Student: One isoleucine stands out at this site, on a loop between a glutamate and a lysine. It belongs to our target, an RNA-binding S4 domain protein from Bacillota: MEYKQKEVNITSEFIKLDSLLKFAGIVETGGIGKEIILEERIKVNGEVCTMRGKKIRPGDKVQIDEIKTELVIK

The starting minibinder, 83 residues long, is: SEERRRRRRERRRFLFKLLDRFVEEEEENGGENREERRRREREIAEEAFRELRRRGYEDEFIRENIREILHFLDLYFELREDQ

In silico complex, binder last:
């Protein structure tokens, strides 16, 4: 499973998972972003996450299966 | 209703499977040029349109769903291309 990495810089203590997807430009609307999370297509630090409000912090890694991409949060 | 929620879930899974198939084929074949990529994108969009139309969805709604799928493909390619 070869994923392309993309760095995402946040200036807050954390960002919620669904907000991260919008912030990083992964989704343009909230509808499909929610569906991706609920359909178990997102892994946080290697584990599937279905919580839209999961707090993502600097140092976390978020994999998006649909586009074979891993967001590296800084 | 539960029927509407079930239909929505089934539609989303169908669309995600189309997206997964496209990306997997691209990863295996290496995607040789932009014209071939656009042809494959059109084929996926046409398949999605025909199937969702068959399921009774309105054309405008179908086009919105296809736009979202194509956005994911654009992102996939953008992240792999040098700027």

How do the two meet?

Tutor: Every verdict on binding here is computed from the interfaces of predicted structures, and nothing is measured. Your isoleucine is the target's I67, touched by the binder's L75 and Y76. Binder helices 1 and 3 also cover the target's hydrophobic I26, I32 and I36, bordered by its charged E28, E35, E39 and R41. We compare each mutant with the incumbent, the best design so far.

Student: What do R13K and E68R do together?

Tutor: They are predicted to be harmless but no help, so the starting design stays. Binder R13 forms a salt bridge with target E39, and binder E68 rests against target I32. Lysine keeps the positive charge, but the mutant's placement is too uncertain to say whether the bridge survives.

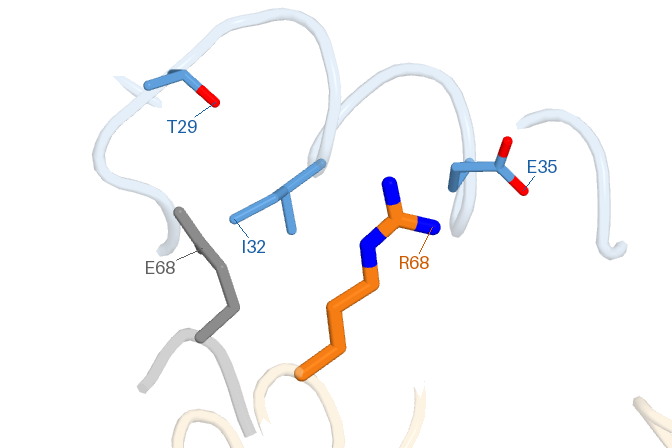
E68R is shown near target T29, I32 and E35, with the old side chain gray, the new one orange and target residues blue. The close-ups each come from a single predicted structure, whose polar contacts are dashed; the description keeps to bonds found in a majority of the models.

Student: And Y76I with L79V?

Tutor: Predicted affinity rises, and this becomes the incumbent. Binder position 76 shifts from target I67 and K68 to E66 and I67, while 79 moves from target T69 to I67 and K68. Binder R67 also gains a salt bridge with target E28, though H71 loses its hydrogen bond there. The smaller side chains may let the helix settle differently, but neither earns separate credit.

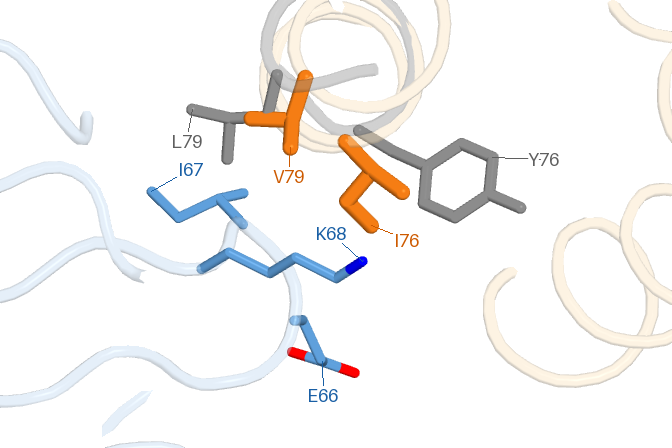
Y76I and L79V appear beside target E66, I67 and K68, with the old binder laid onto the new pose.

Student: How does F72L fare?

Tutor: It ranks worse. The incumbent's F72 lies against target I36, I64 and E66. Leucine may fill that space less well in this arrangement, though no reliable pose confirms it.

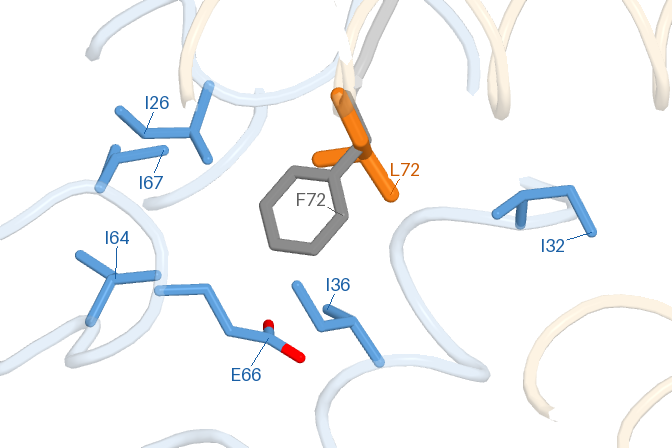
F72L is shown among target I26, I32, I36, I64, E66 and I67.

Student: What about E68L?

Tutor: Predicted affinity falls sharply. Binder E68 now hydrogen-bonds to target T29 as well as touching I32. Leucine cannot make that bond, which may matter in this pose.

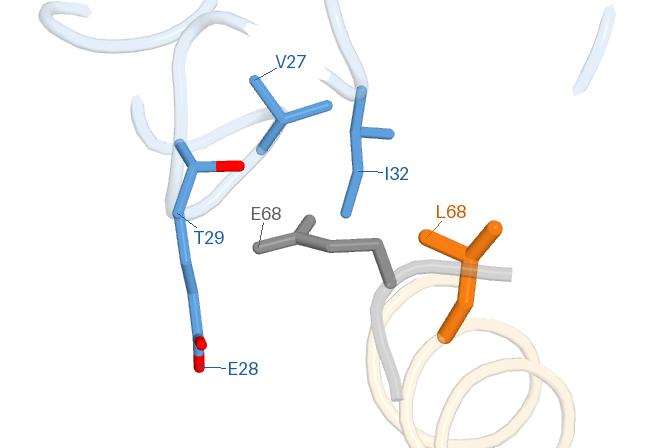
E68L is shown near target V27, E28, T29 and I32.

Student: Suppose we combine E27D and I76Y?

Tutor: The pair is predicted to be harmful. Binder E27 has no steady partner, while I76 touches target E66 and I67. The mutant's position is unresolved, and the contacts don't tell us which mutation is responsible.

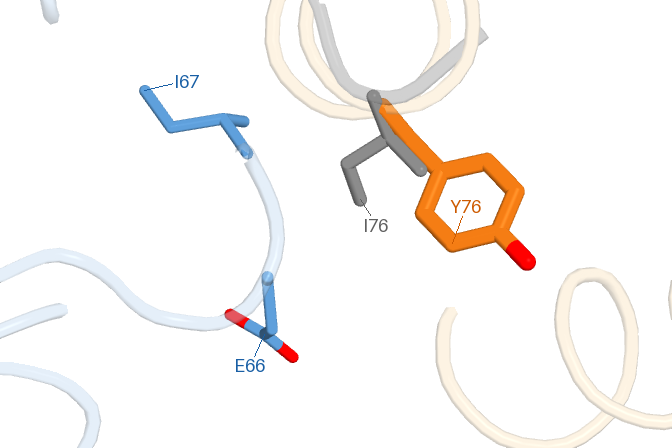
I76Y is overlaid on the earlier pose beside target E66 and I67.

Student: What happens with R67L and F72G?

Tutor: They are predicted to destabilize the complex severely. Leucine cannot keep binder R67's salt bridge with target E28. Glycine removes the ring lying on target I36 and I64, and tends to weaken helices too. Either could be costly.

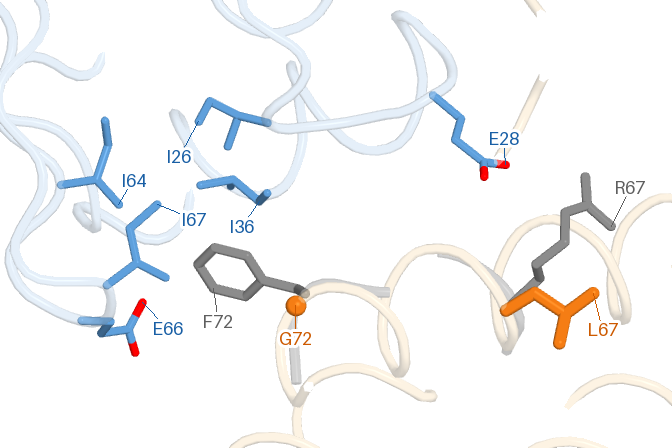
R67L and F72G are overlaid on the earlier pose near target E28, I36 and I64.

Student: How about L75E?

Tutor: It ranks far worse. Binder L75 sits against target I26, so the likely problem is forcing a charge out of water and onto a hydrophobic surface.

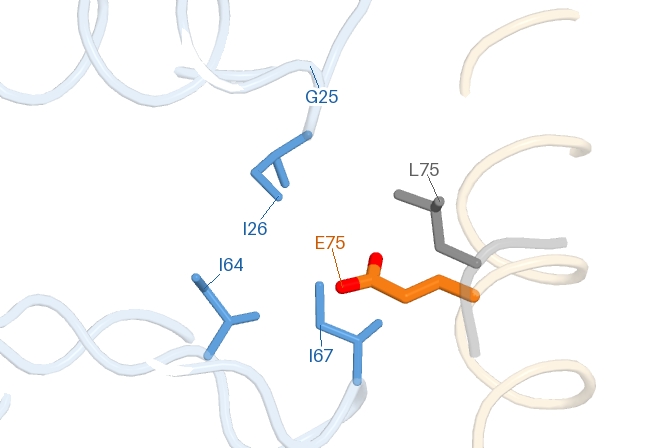
L75E is overlaid on the earlier pose near target G25, I26, I64 and I67.

Student: And D20E with Q83N?

Tutor: Predicted affinity drops steeply. Binder D20 pairs with target R41 while lying near the like charge of target E66, and a longer acid might upset that balance. Binder Q83 only grazes target E2 and K68, but its share of the loss is unknown.

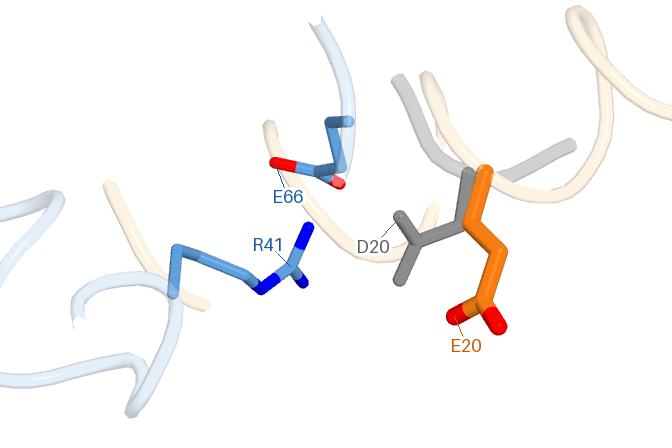
D20E is overlaid on the earlier pose near target R41 and E66.

Student: What do F16W and R67Y give?

Tutor: A much worse ranking. Binder F16 nestles among target I32, E35, I36, E39 and R41, where tryptophan may be too bulky. Tyrosine also gives up the charge that pairs binder R67 with target E28, so there are two suspects.

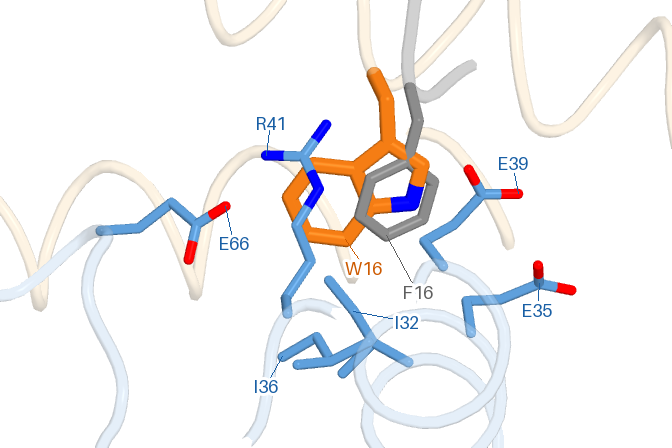
F16W is shown among target I32, E35, I36, E39, R41 and E66.

Student: What about R12K with E68R?

Tutor: That is predicted to be very harmful. Binder R12 bridges to target E35 and E39 and touches L38, and lysine may not reproduce that geometry. Binder E68's bond to target T29 is also at risk. E68R appears in a neutral mutant earlier, but that concerns a different incumbent and doesn't clear it here.

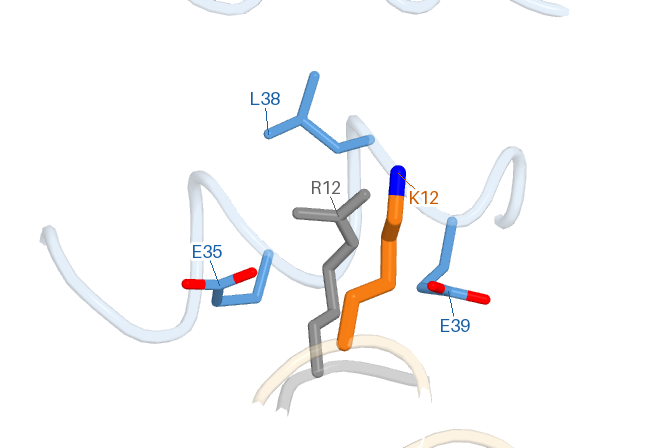
R12K is overlaid on the earlier pose near target E35, L38 and E39.

Student: And D20L alone?

Tutor: Predicted affinity falls a long way. Leucine removes any repulsion from target E66, but also the salt bridge with target R41. I infer that this incumbent depends on the attraction more than it suffers from the repulsion.

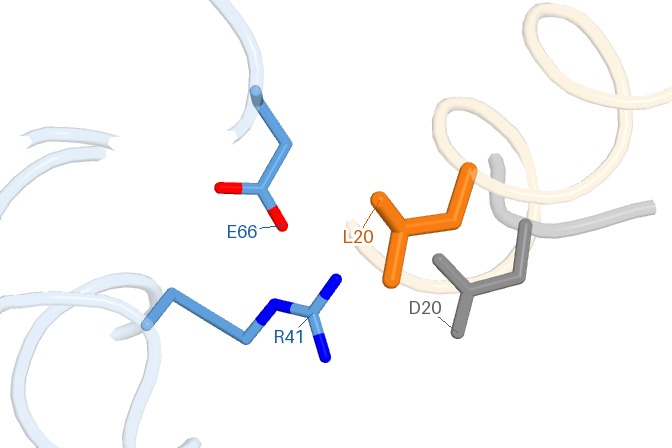
D20L is shown beside target R41 and E66.

Student: How does E68Q compare?

Tutor: It ranks worse, though less drastically than leucine. Glutamine keeps the size of binder E68 and could still hydrogen-bond to target T29, perhaps more weakly without the charge. The model cannot place it firmly enough to check.

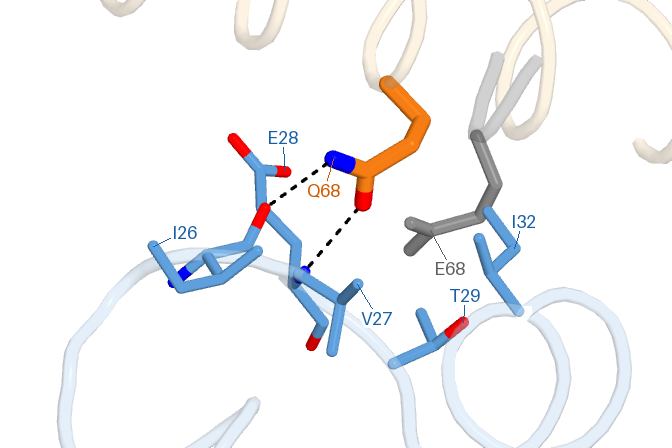
E68Q is shown near target I26, V27, E28, T29 and I32.

Student: What comes of F16I with E68I?

Tutor: Strong destabilization is predicted. The binder gives up both F16's broad ring against the target helix and E68's bond to target T29. Isoleucine also branches near the backbone, which suits helices less well. These effects can't be separated.

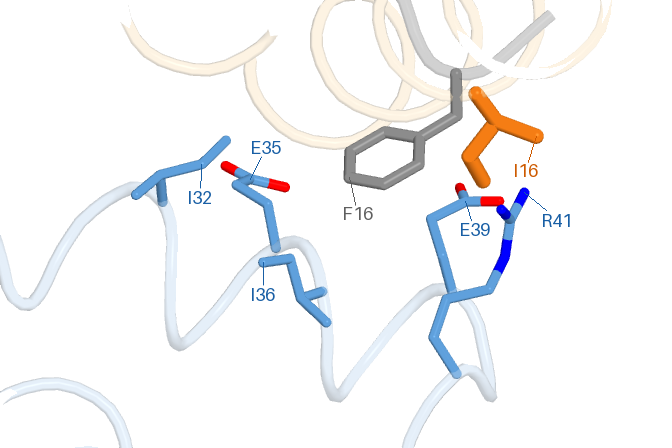
F16I is overlaid on the earlier pose among target I32, E35, I36, E39 and R41.

Student: And I76F with V79L?

Tutor: Predicted affinity falls. Binder I76 and V79 together cover target E66, I67 and K68. Enlarging both may crowd that loop, although no trustworthy pose shows a clash.

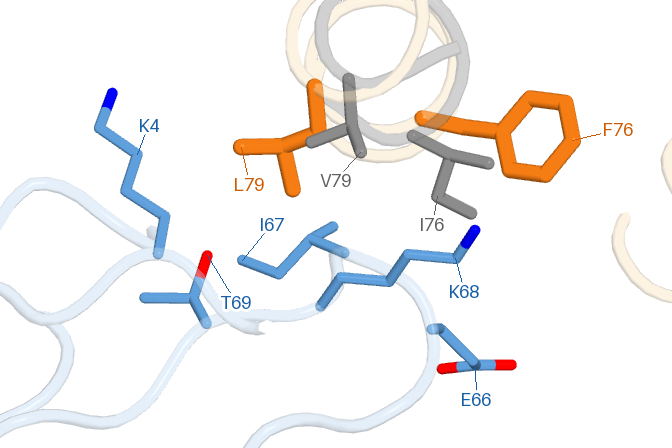
I76F and V79L are overlaid on the earlier pose near target E66, I67, K68 and T69.

Student: What about L19V and F72D?

Tutor: They rank far worse. Binder L19 only brushes target R41 and E66. F72D is the likelier cause, since it would put an acid against target I36 and I64 and near E66, but it isn't tested alone.

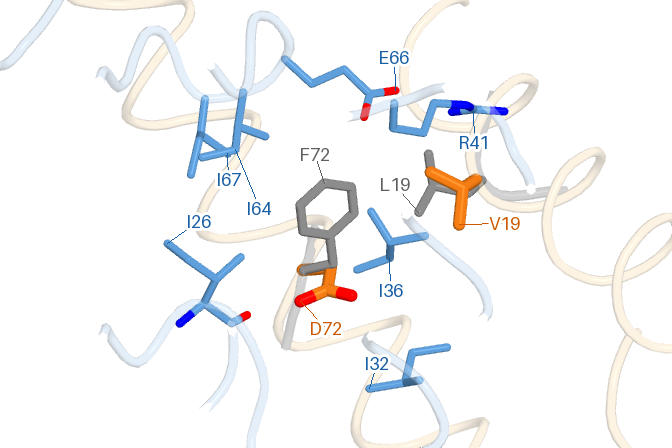
L19V and F72D are overlaid on the earlier pose near target I36, R41, I64 and E66.

Student: How do R12I and E27D fare?

Tutor: Predicted affinity rises sharply, giving a new incumbent. Binder I12 keeps contact with target E39 but loses arginine's salt bridges, and binder R8 now pairs with E39 instead. D27 has no steady partner, and the bridge from binder D20 to target R41 disappears, so it is not essential in every pose. Helix 1 may be seated better, but the contacts don't explain so large a gain or assign it to one mutation.

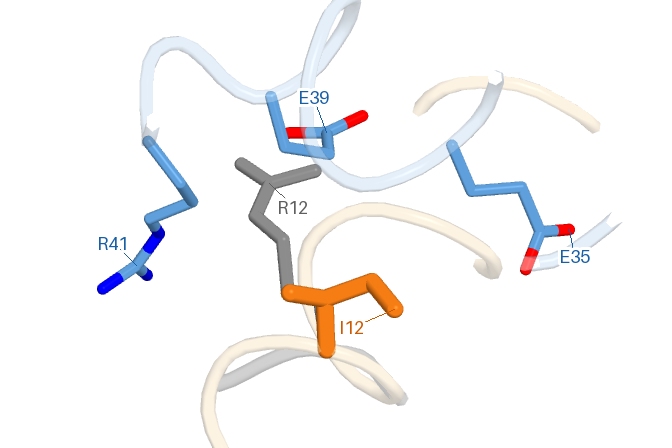
R12I appears near target E35, E39 and R41, with the old binder laid onto the new pose.

Student: What does I76Y do on this background?

Tutor: It is predicted to be helpful and is carried forward. Either side chain touches target I67, but with tyrosine, binder L19 and V23 reach I67 too, and I12 meets target R41. Binder D20 no longer sits near target E66, while D82 loses a bridge to target K4. Tyrosine may help by adjusting the fit of both helices. Its earlier loss with E27D comes without I12, which suggests that context matters.

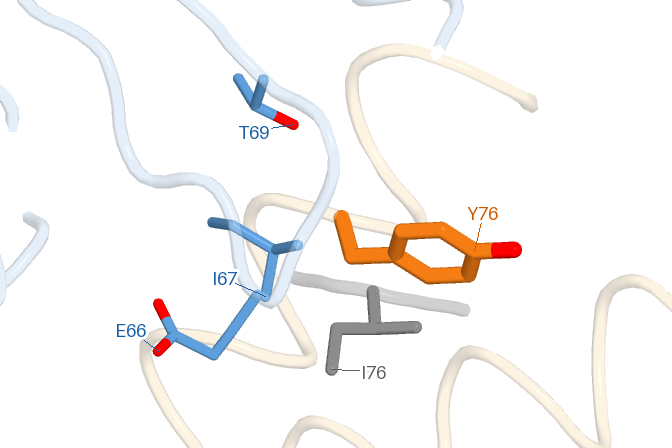
I76Y is shown beside target E66, I67 and T69.

Student: And E68L together with F72L?

Tutor: The pair is predicted to stabilize the complex, and it becomes the incumbent. Binder E68 hydrogen-bonds to the backbone of target E28 and T29, but lies near E28's negative charge. L68 instead packs against target I32 and I36. Binder L72 keeps target I26, I64 and I67 while releasing V27 and I36, and binder E64 picks up a hydrogen bond to target T29.

Each mutation alone ranks worse on an earlier incumbent. Perhaps the leucines complement each other, with L68 covering I36, or perhaps the intervening mutations make them fit.

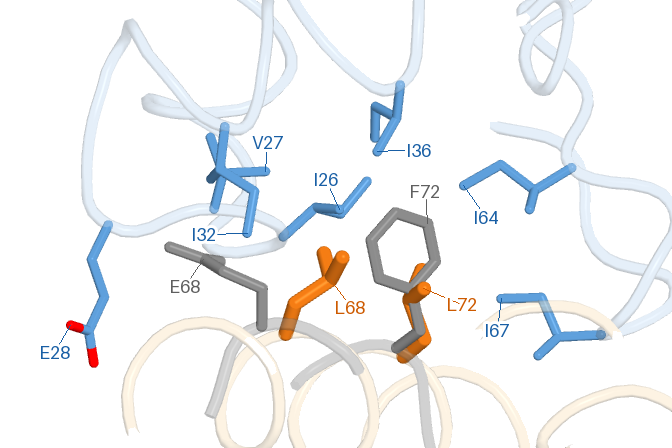
E68L and F72L are shown among target I26, E28, I32, I36, I64 and I67.

Student: What about K17A with E64A?

Tutor: The ranking is essentially unchanged, so the incumbent stays. Binder K17 and its replacement both lack a steady partner. Binder A64 loses the bond to target T29 and just skims I32, suggesting that the bond is dispensable here.

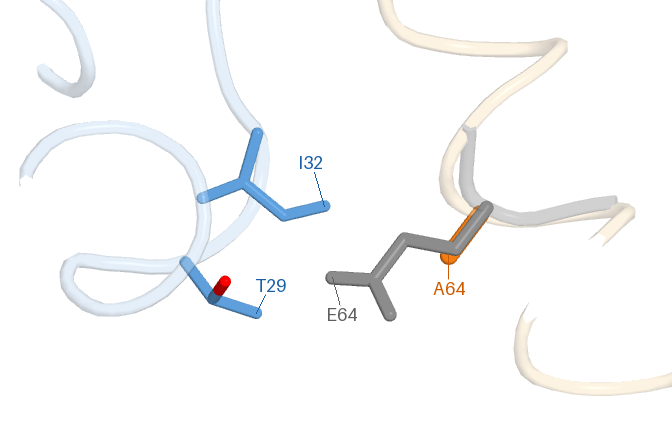
E64A is shown near target T29 and I32.

Student: Which design is best overall?

Tutor: The one carrying R12I, E27D, E68L, F72L and L79V, with Y76 restored. It ranks far better than the start and has a confidently predicted interface: SEERRRRRRERIRFLFKLLDRFVEEEDENGGENREERRRREREIAEEAFRELRRRGYEDEFIRENIRLILHLLDLYFEVREDQ

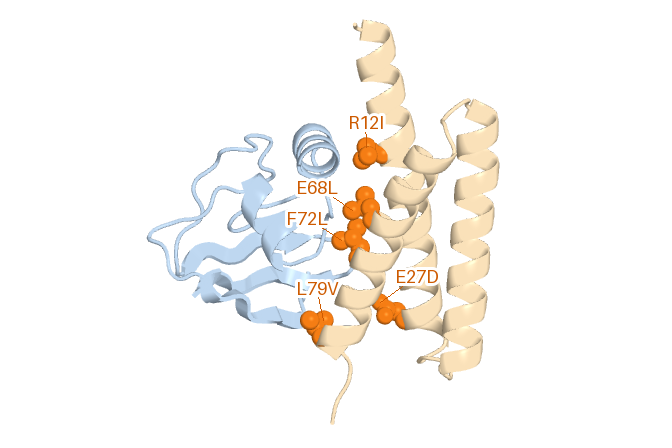
The final complex is shown with the target pale blue, the binder pale orange and side chains that differ from the start as orange spheres.

Student: So what does this target want from a binder?

Tutor: The predictions favor a hydrophobic center. Binder L68, L72 and L75 cover the target's I26, I32, I36, I64 and I67, with L19, V23 and Y76 also gathered around I67. Binder I12 and F16 lie against target I36 and R41, and the compact V79 meets target K4, K6 and T69.

Around that center, the model places complementary charges. Binder R8 and R9 pair with target E39, R11 with E35, and R67 with E28. Binder D27 and E78 pair with target K68 and K6, while binder R80 hydrogen-bonds to the backbone of target I67 and K68. Few of these links are tested individually.

The predictions argue against an acid at binder 75 and, less directly, against an acid or glycine at 72 or replacing F16. They also favor keeping D20, at least while it pairs with target R41. At 68, 72 and 76, the preferred side chain depends on the rest of the binder, so judge those positions together with their neighbors.